Designing a minibinder against a large polyvalent protein-associated domain-containing protein

The target is the large polyvalent protein-associated domain-containing protein from Bacteria candidate phyla.

Target sequence: MPYKTKSAKFSGTSLKDAGKNARRIYNKVIVNTKRKPFVRSAYFKNEKIFFDYFWDHLKQKGPKARFKRLQFFEAAVELIKNSKAAPALDRRSDKNEILYRFEGIIKNSNEKFYVQIKENKKNGNKYFMSCFPDQ

Starting binder sequence: MAEFFKRFEEEIGKEDLKNLEYVLKVAVERYKKGNEEEKKEIKEVIRNLFKAWGLSEEDFEEFYKEYLQ

Here is the predicted structure of the unmutated complex.
């Protein structure tokens, strides 16, 4: 069963405002962590999920794709923290990296979305890579 | 730190700039108190924060030279 978020999708229509909302959440993570920012994953038994690559990856997208990802940022962070539902393995996984794809549903709109986490097989570290709607 | 960001006030806005400055103040204090490994990690945290706010690598390098050197 996919995780059903209490957080809504960002309701505004501008990339600038969606970015503000996501940055507010990210700022709190930075303040609440001492070194590298992270959230702990319910599925991965309280392991740290780092943000090392999220903003760099996002910056490589065009404005429309960036907006869609930022709209789901809050719900994605909630999903990581609270979901115990098993992810799918992405076909792009290889010898060096495991790509996990978690499924979530926005409670009040029933919109489906995904959260992608990357695991480095060498050290076991896990990174929040992206979030985006089902489309 | 307010002086450094004054040139971005029109672009970012006063309220957002205060939020950014607060988080940066926290990060800079952690940098100064940290050992060498912690300093390297926090430097990257600040660099990523600049990316998140749409600031350039050159802006980050100027900030680093003024506040972290």
């Amino acid at each position: 069963m996919p995780y059903k978020t209490k957080s809504a999708k960002f309701s505004g229509t501008s990339l600038k405002d969606a970015g503000k909302n996501a940055r507010r959440i990210y700022n709190k993570v930075i303040v609440n962590t001492k070194r590298k920012p992270f959230v702990r994953s319910a599925y991965f038994k309280n392991e740290k999920i780092f943000f090392d690559y999220f903003w760099d990856h996002l910056k490589q997208k065009g404005p429309k794709a960036r907006f869609k990802r930022l709209q789901f940022f809050e719900a994605a962070v909630e999903l990581i923290k609270n979901s115990k539902a098993a992810p799918a393995l992405d076909r792009r996984s290889d010898k060096n990296e495991i790509l996990y794809r978690f499924e979530g549903i926005i409670k009040n709109s029933n919109e489906k979305f995904y959260v992608q986490i990357k695991e480095n097989k060498k050290n076991g570290n896990k990174y929040f890579m992206s979030c985006f709607p089902d489309q | 730190m307010a002086e450094f960001f004054k040139r971005f006030e029109e672009e970012i806005g006063k309220e957002d700039l205060k939020n950014l400055e607060y988080v940066l103040k926290v990060a800079v204090e952690r940098y100064k108190k940290g050992n060498e490994e912690e300093k390297k990690e926090i430097k990257e945290v600040i660099r990523n924060l600049f990316k998140a706010w749409g600031l350039s690598e050159e802006d980050f390098e100027e900030f680093y030279k003024e506040y972290l050197q």

Every structure and effect described here comes from a computed prediction of the complex, not from measurement.

Trial 1. Trp53Gln, in the binder's third helix, is predicted to weaken binding greatly. The tryptophan lies against target Arg23, and with glutamine there the binder has no reliable placement. The starting interface may depend on that broad ring covering the arginine.

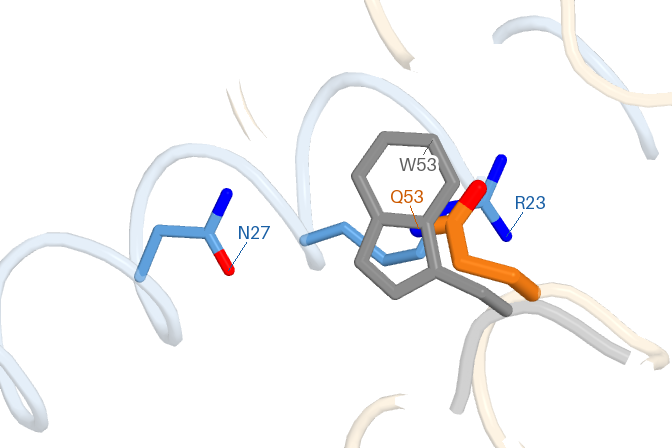
Trp53Gln overlaid on the earlier pose near target Arg23 and Asn27, with the old side chain gray, the new one orange and target residues blue. These views use one predicted model apiece and draw its polar contacts as dashes; the description keeps to bonds found in a majority of the models.

Trial 2. Glu38Gln, also in the third helix, makes a far poorer predicted binder. Glu38 rests against Arg35 in a target loop, whereas the variant cannot be positioned with confidence. Glutamine keeps the shape but drops the charge, so a lost attraction to the arginine could matter in this background.

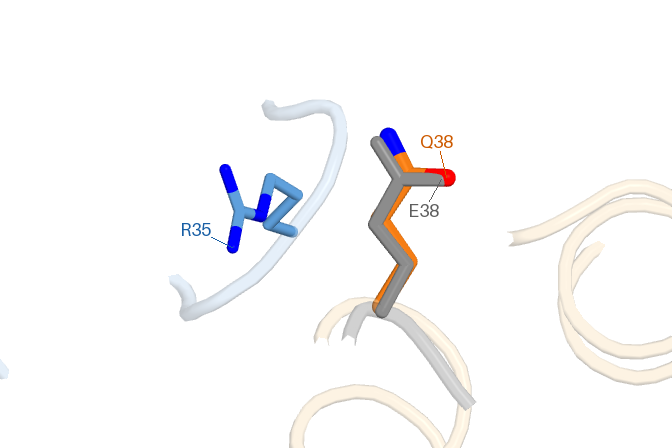
Glu38Gln superimposed on the earlier pose, beside target Arg35.

Trial 3. With Asn48Glu, predicted binding is sharply reduced. This third-helix asparagine only grazes target Tyr26, Asp52 and Trp55, yet replacing it leaves the complex uncertain. A longer, negative side chain may be unwelcome so near target Asp52 and Asp56.

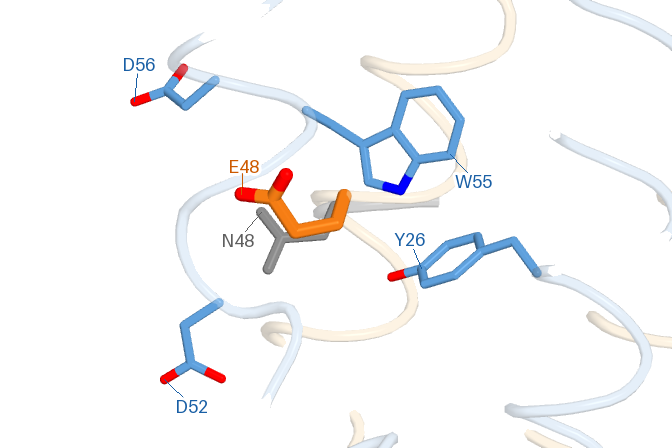
Asn48Glu laid onto the earlier pose, with target Tyr26, Asp52, Trp55 and Asp56.

Trial 4. Trp53Glu is predicted to impair binding severely. An acid might seem a natural partner for target Arg23, but no convincing binding mode emerges. Opposite charge apparently cannot replace the tryptophan's packing against that arginine.

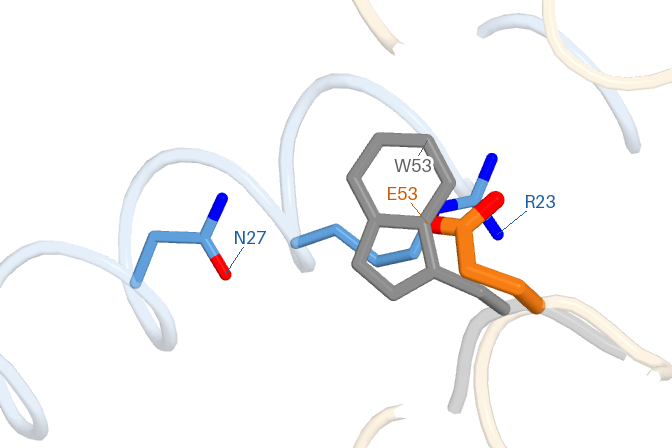
Trp53Glu overlaid on the earlier pose, near target Arg23 and Asn27.

Trial 5. The Ala52Asn variant is predicted to bind much worse. Ala52, in the third helix, nestles against target Arg23, Tyr26 and Trp55, and its backbone hydrogen-bonds to Arg23. The variant has no dependable pose, probably because so close an approach leaves little room for a larger, polar group.

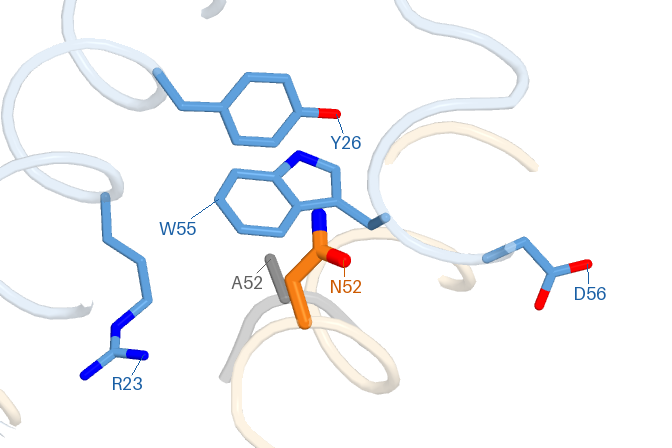
Ala52Asn placed on the earlier pose, among target Arg23, Tyr26, Trp55 and Asp56.

Trial 6. Ala27Leu, in the second helix, is predicted to strengthen binding. The alanine makes no lasting contact, while leucine reaches target Ile30, plausibly burying more of that hydrophobic side chain. Elsewhere, binder Lys51 now packs against its salt-bridge partner, target Asp56. This variant becomes the parent sequence, on which further changes are made.

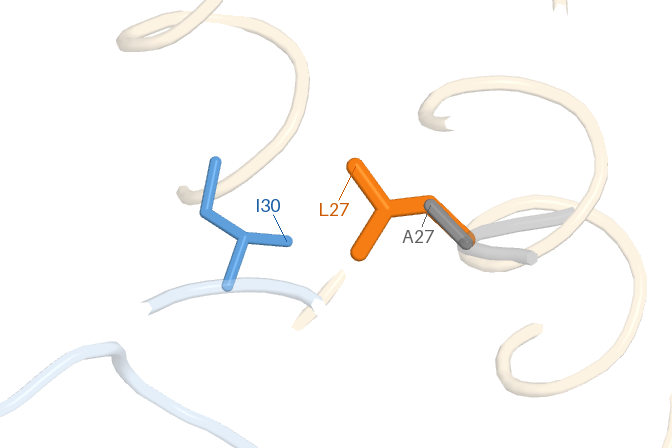
Ala27Leu beside target Ile30.

Trial 7. Arg30Pro is predicted to weaken binding drastically. From the second helix, Arg30 hydrogen-bonds to the backbone of target Ile30, Val31 and Thr33 and leans on Lys34, where a target helix gives way to a loop. Proline cannot donate those bonds and may also distort the binder's helix, either of which could explain why the variant finds no reliable pose.

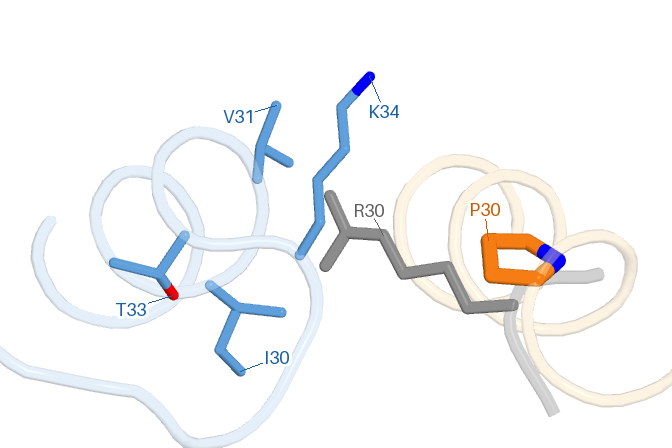
Arg30Pro with target Ile30, Val31, Thr33 and Lys34.

Trial 8. Lys51Arg leaves predicted binding essentially unchanged. The third-helix lysine touches target Asp56 and Lys59 and forms a salt bridge with the aspartate; arginine retains only the packing against Asp56. That precise bridge seems dispensable, at least while a positive charge stays nearby. The parent sequence keeps lysine.

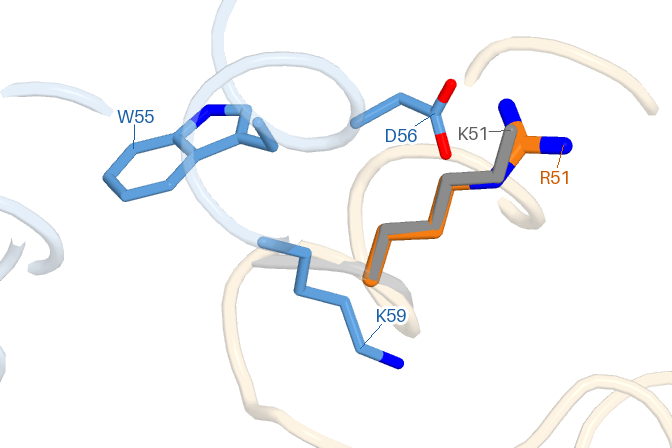
Lys51Arg near target Trp55, Asp56 and Lys59.

Trial 9. Glu38Gln, now made with Leu27 present, has little effect on predicted binding and is not kept. Glutamine lies against target Arg35 just as glutamate does. The contrast with trial 2 suggests that the added hydrophobic contact makes the interface less dependent on this charge.

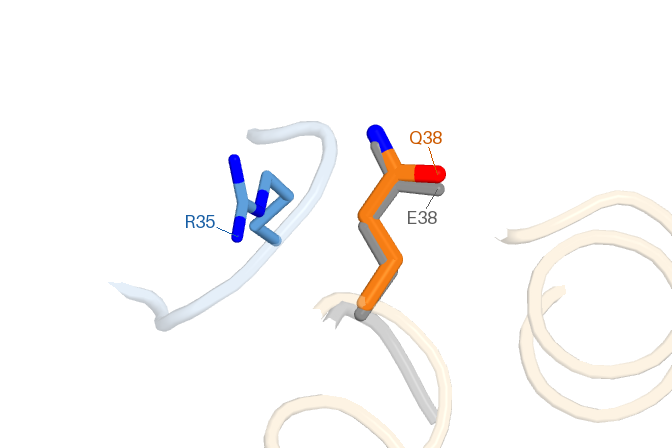
Glu38Gln next to target Arg35.

Trial 10. Asn19Glu, in the second helix, is predicted to improve binding. Asparagine only brushes target Asn27, whereas glutamate forms a hydrogen bond with it, presumably because the extra methylene brings an acceptor within reach. Binder Ala52 also recovers the packing against target Arg23 that it has in the starting design. Glu19 joins the parent sequence.

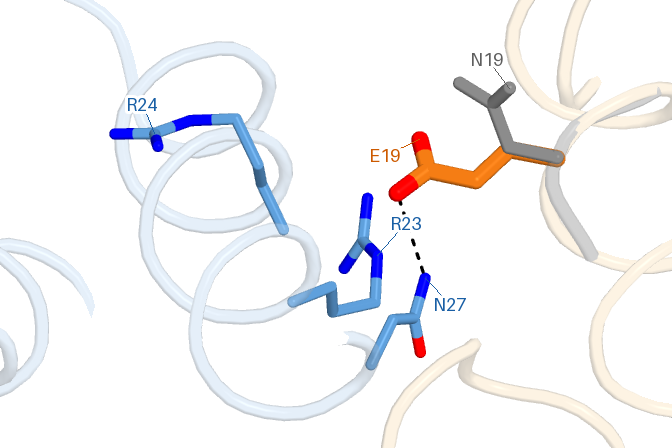
Asn19Glu with target Arg23, Arg24 and Asn27.

Trial 11. Glu19Tyr gives a much poorer predicted binder. The ring settles against target Arg24 and Asn27, but the hydrogen bond to Asn27 disappears. Packing seems a poor exchange for that bond and for a negative charge beside this arginine-rich stretch of target helix.

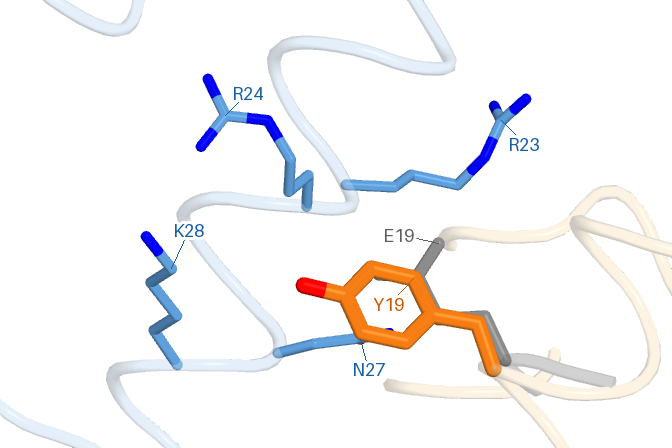
Glu19Tyr among target Arg23, Arg24, Asn27 and Lys28.

Trial 12. With Arg30Leu, predicted binding is greatly reduced. Leucine cannot reproduce the arginine's hydrogen bonds to the backbone of target Ile30, Val31 and Thr33, and the binder's placement becomes uncertain. Since leucine, unlike proline, is comfortable in a helix, losing the arginine's own interactions is the likelier common cause here and in trial 7.

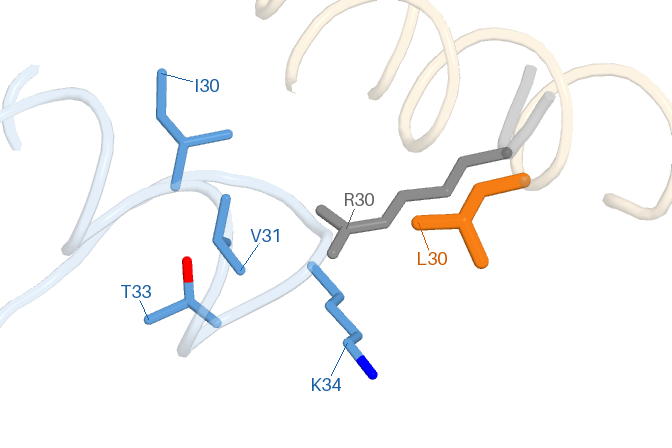
Arg30Leu alongside target Ile30, Val31, Thr33 and Lys34.

Trial 13. Glu41Leu, in the third helix, is predicted to impair binding. Glutamate forms a salt bridge with target Arg35 and touches Lys36. Leucine contacts both residues but offers no charge, so this basic loop appears to prefer an acidic partner to a merely hydrophobic one.

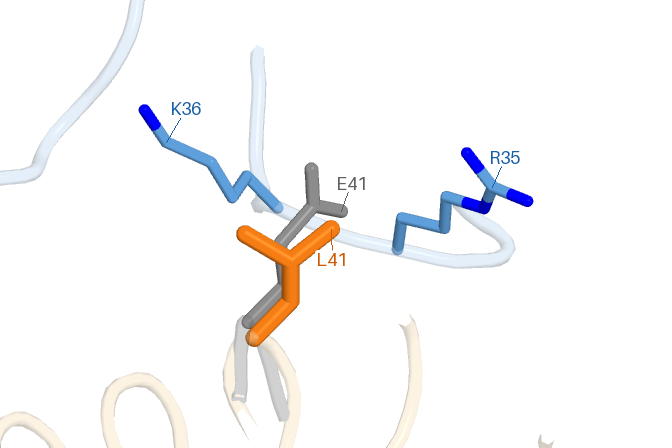
Glu41Leu beside target Arg35 and Lys36.

Trial 14. Trp53Gln, repeated on a parent sequence carrying Leu27 and Glu19, is predicted to strengthen binding. Glutamine preserves the packing against target Arg23 and adds a hydrogen bond to it. This reverses trial 1, perhaps because the second helix now holds the binder well enough for a smaller, polar side chain to pay off. Gln53 is carried forward.

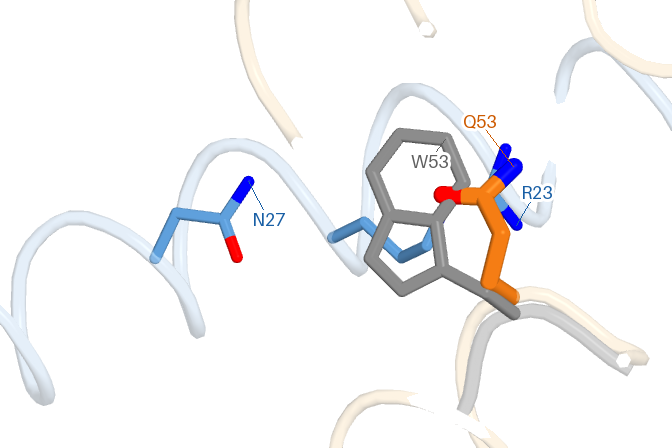
Trp53Gln near target Arg23 and Asn27.

Trial 15. The Asp16Trp variant is predicted to bind far worse. In the parent sequence, this second-helix aspartate lies against target Lys20 and forms salt bridges with Lys20 and Arg23. With tryptophan, no trustworthy arrangement of the complex emerges. Lost charge and added bulk are both plausible causes, and this change cannot separate them.

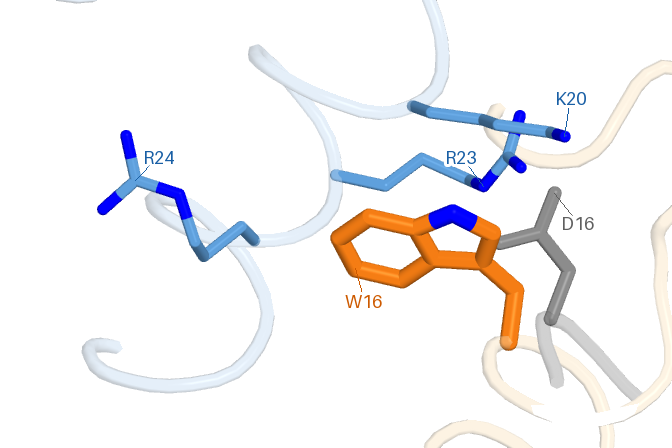
Asp16Trp with target Lys20, Arg23 and Arg24.

Trial 16. After Glu37Asp, in the third helix, predicted binding is about the same. Either acid makes only glancing contact with target Arg35, so shortening the side chain probably has little to disturb. The parent sequence retains Glu37.

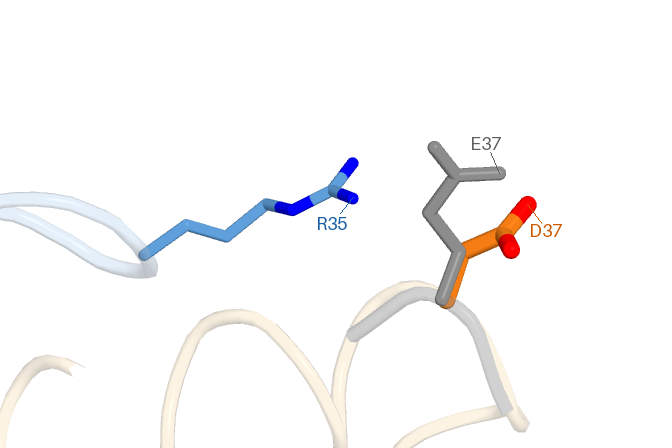
Glu37Asp near target Arg35.

Trial 17. Gln53Tyr makes a better predicted binder. Tyrosine still lies against target Arg23, but hydrogen-bonds to target Asn27 in place of the arginine. It may combine the advantages of tryptophan and glutamine, with a flat ring and a polar tip. The gain comes even though binder Asp16 stops packing against target Lys20, and binder Ala52 against target Tyr26. Tyr53 enters the parent sequence.

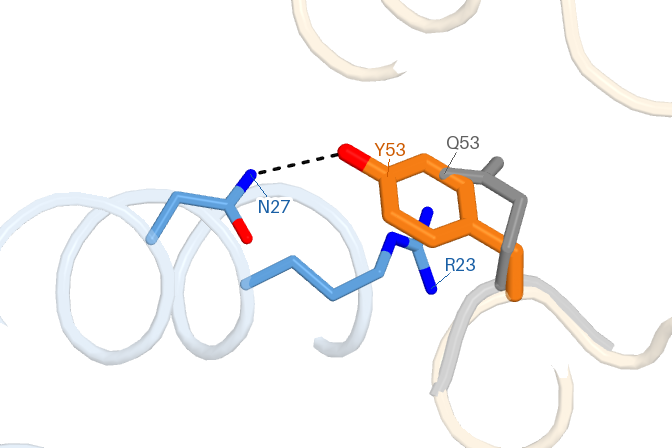
Gln53Tyr with target Arg23 and Asn27.

Trial 18. Glu11Lys, in the first helix, makes no appreciable difference to predicted binding. Both side chains merely skim target Lys16. Tolerance of a full charge reversal suggests that the position is peripheral, and the change is not adopted.

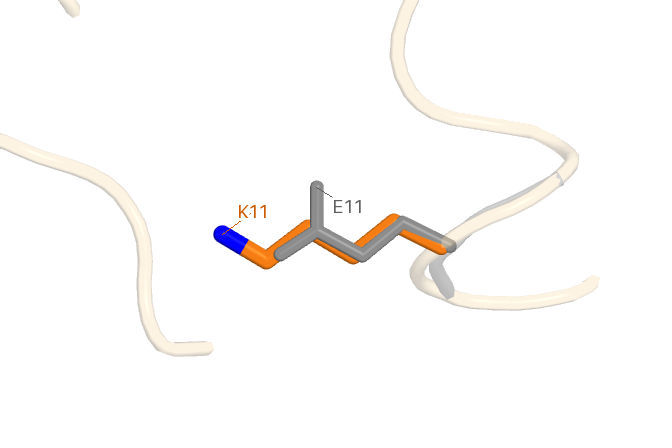
Glu11Lys, with no target residue close enough to be drawn.

Trial 19. Tyr53Glu is predicted to weaken binding substantially, by a wide enough margin to rank with the worst changes. Glutamate stays against target Arg23 and forms a salt bridge with it, but the hydrogen bond to target Asn27 is gone. Binder Asp16 loses its own bridge to Arg23 and instead packs and pairs with target Lys20, while binder Glu11 gains a backbone hydrogen bond to target Lys16. The new acid may simply displace Asp16 from the arginine, gaining little in return for the lost ring and hydroxyl. Tyr53 stays.

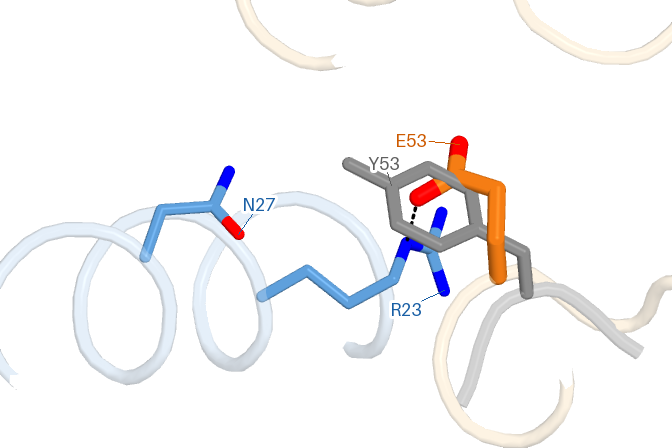
Tyr53Glu beside target Arg23 and Asn27.

The best design overall is the parent sequence from trial 17, which differs from the start by Asn19Glu/Ala27Leu/Trp53Tyr. It is predicted to bind far better than the starting design, and its interface is modelled with confidence.

Final binder sequence: MAEFFKRFEEEIGKEDLKELEYVLKVLVERYKKGNEEEKKEIKEVIRNLFKAYGLSEEDFEEFYKEYLQ

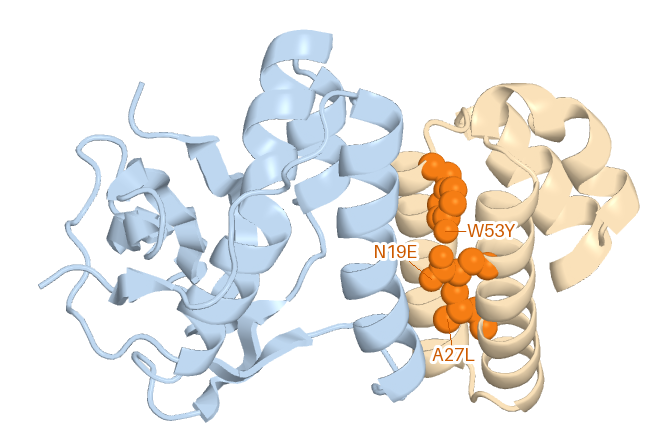
The whole final complex, with the target pale blue, the binder pale orange and the side chains changed by Asn19Glu/Ala27Leu/Trp53Tyr as orange spheres.

The predictions favor a binder whose second and third helices present a hydrophobic center surrounded by specific polar contacts. At the center, binder Val23 and Leu27 cover target Ile30, with leucine preferred to alanine at position 27. Binder Val45 meets target Pro37, and binder Leu49 meets target Tyr26, although positions 23, 45 and 49 are untested. Binder position 52 appears to need a small side chain to fit against target Arg23 and Trp55. At binder position 53, tyrosine does best of those tried, lying on target Arg23 while bonding to Asn27.

Around this center, the predictions favor binder Asp16 for target Arg23, binder Glu19 for target Asn27 and binder Glu41 for target Arg35. They also favor keeping binder Arg30, which bonds to the target backbone at the end of a helix, and binder Asn48, which in the final complex bonds to the backbone of target Asp52. Binder positions 11, 37 and 51 tolerate the changes tried, as does position 38 once Leu27 is present.

The predictions argue against large aromatics at binder positions 16 and 19, leucine or proline at 30, leucine at 41, asparagine at 52, and glutamate at 48 or 53, even where the latter makes a salt bridge. They also favor revisiting a rejected change after the interface has developed elsewhere, since glutamine at positions 38 and 53 fares very differently in later parent sequences than in the starting design.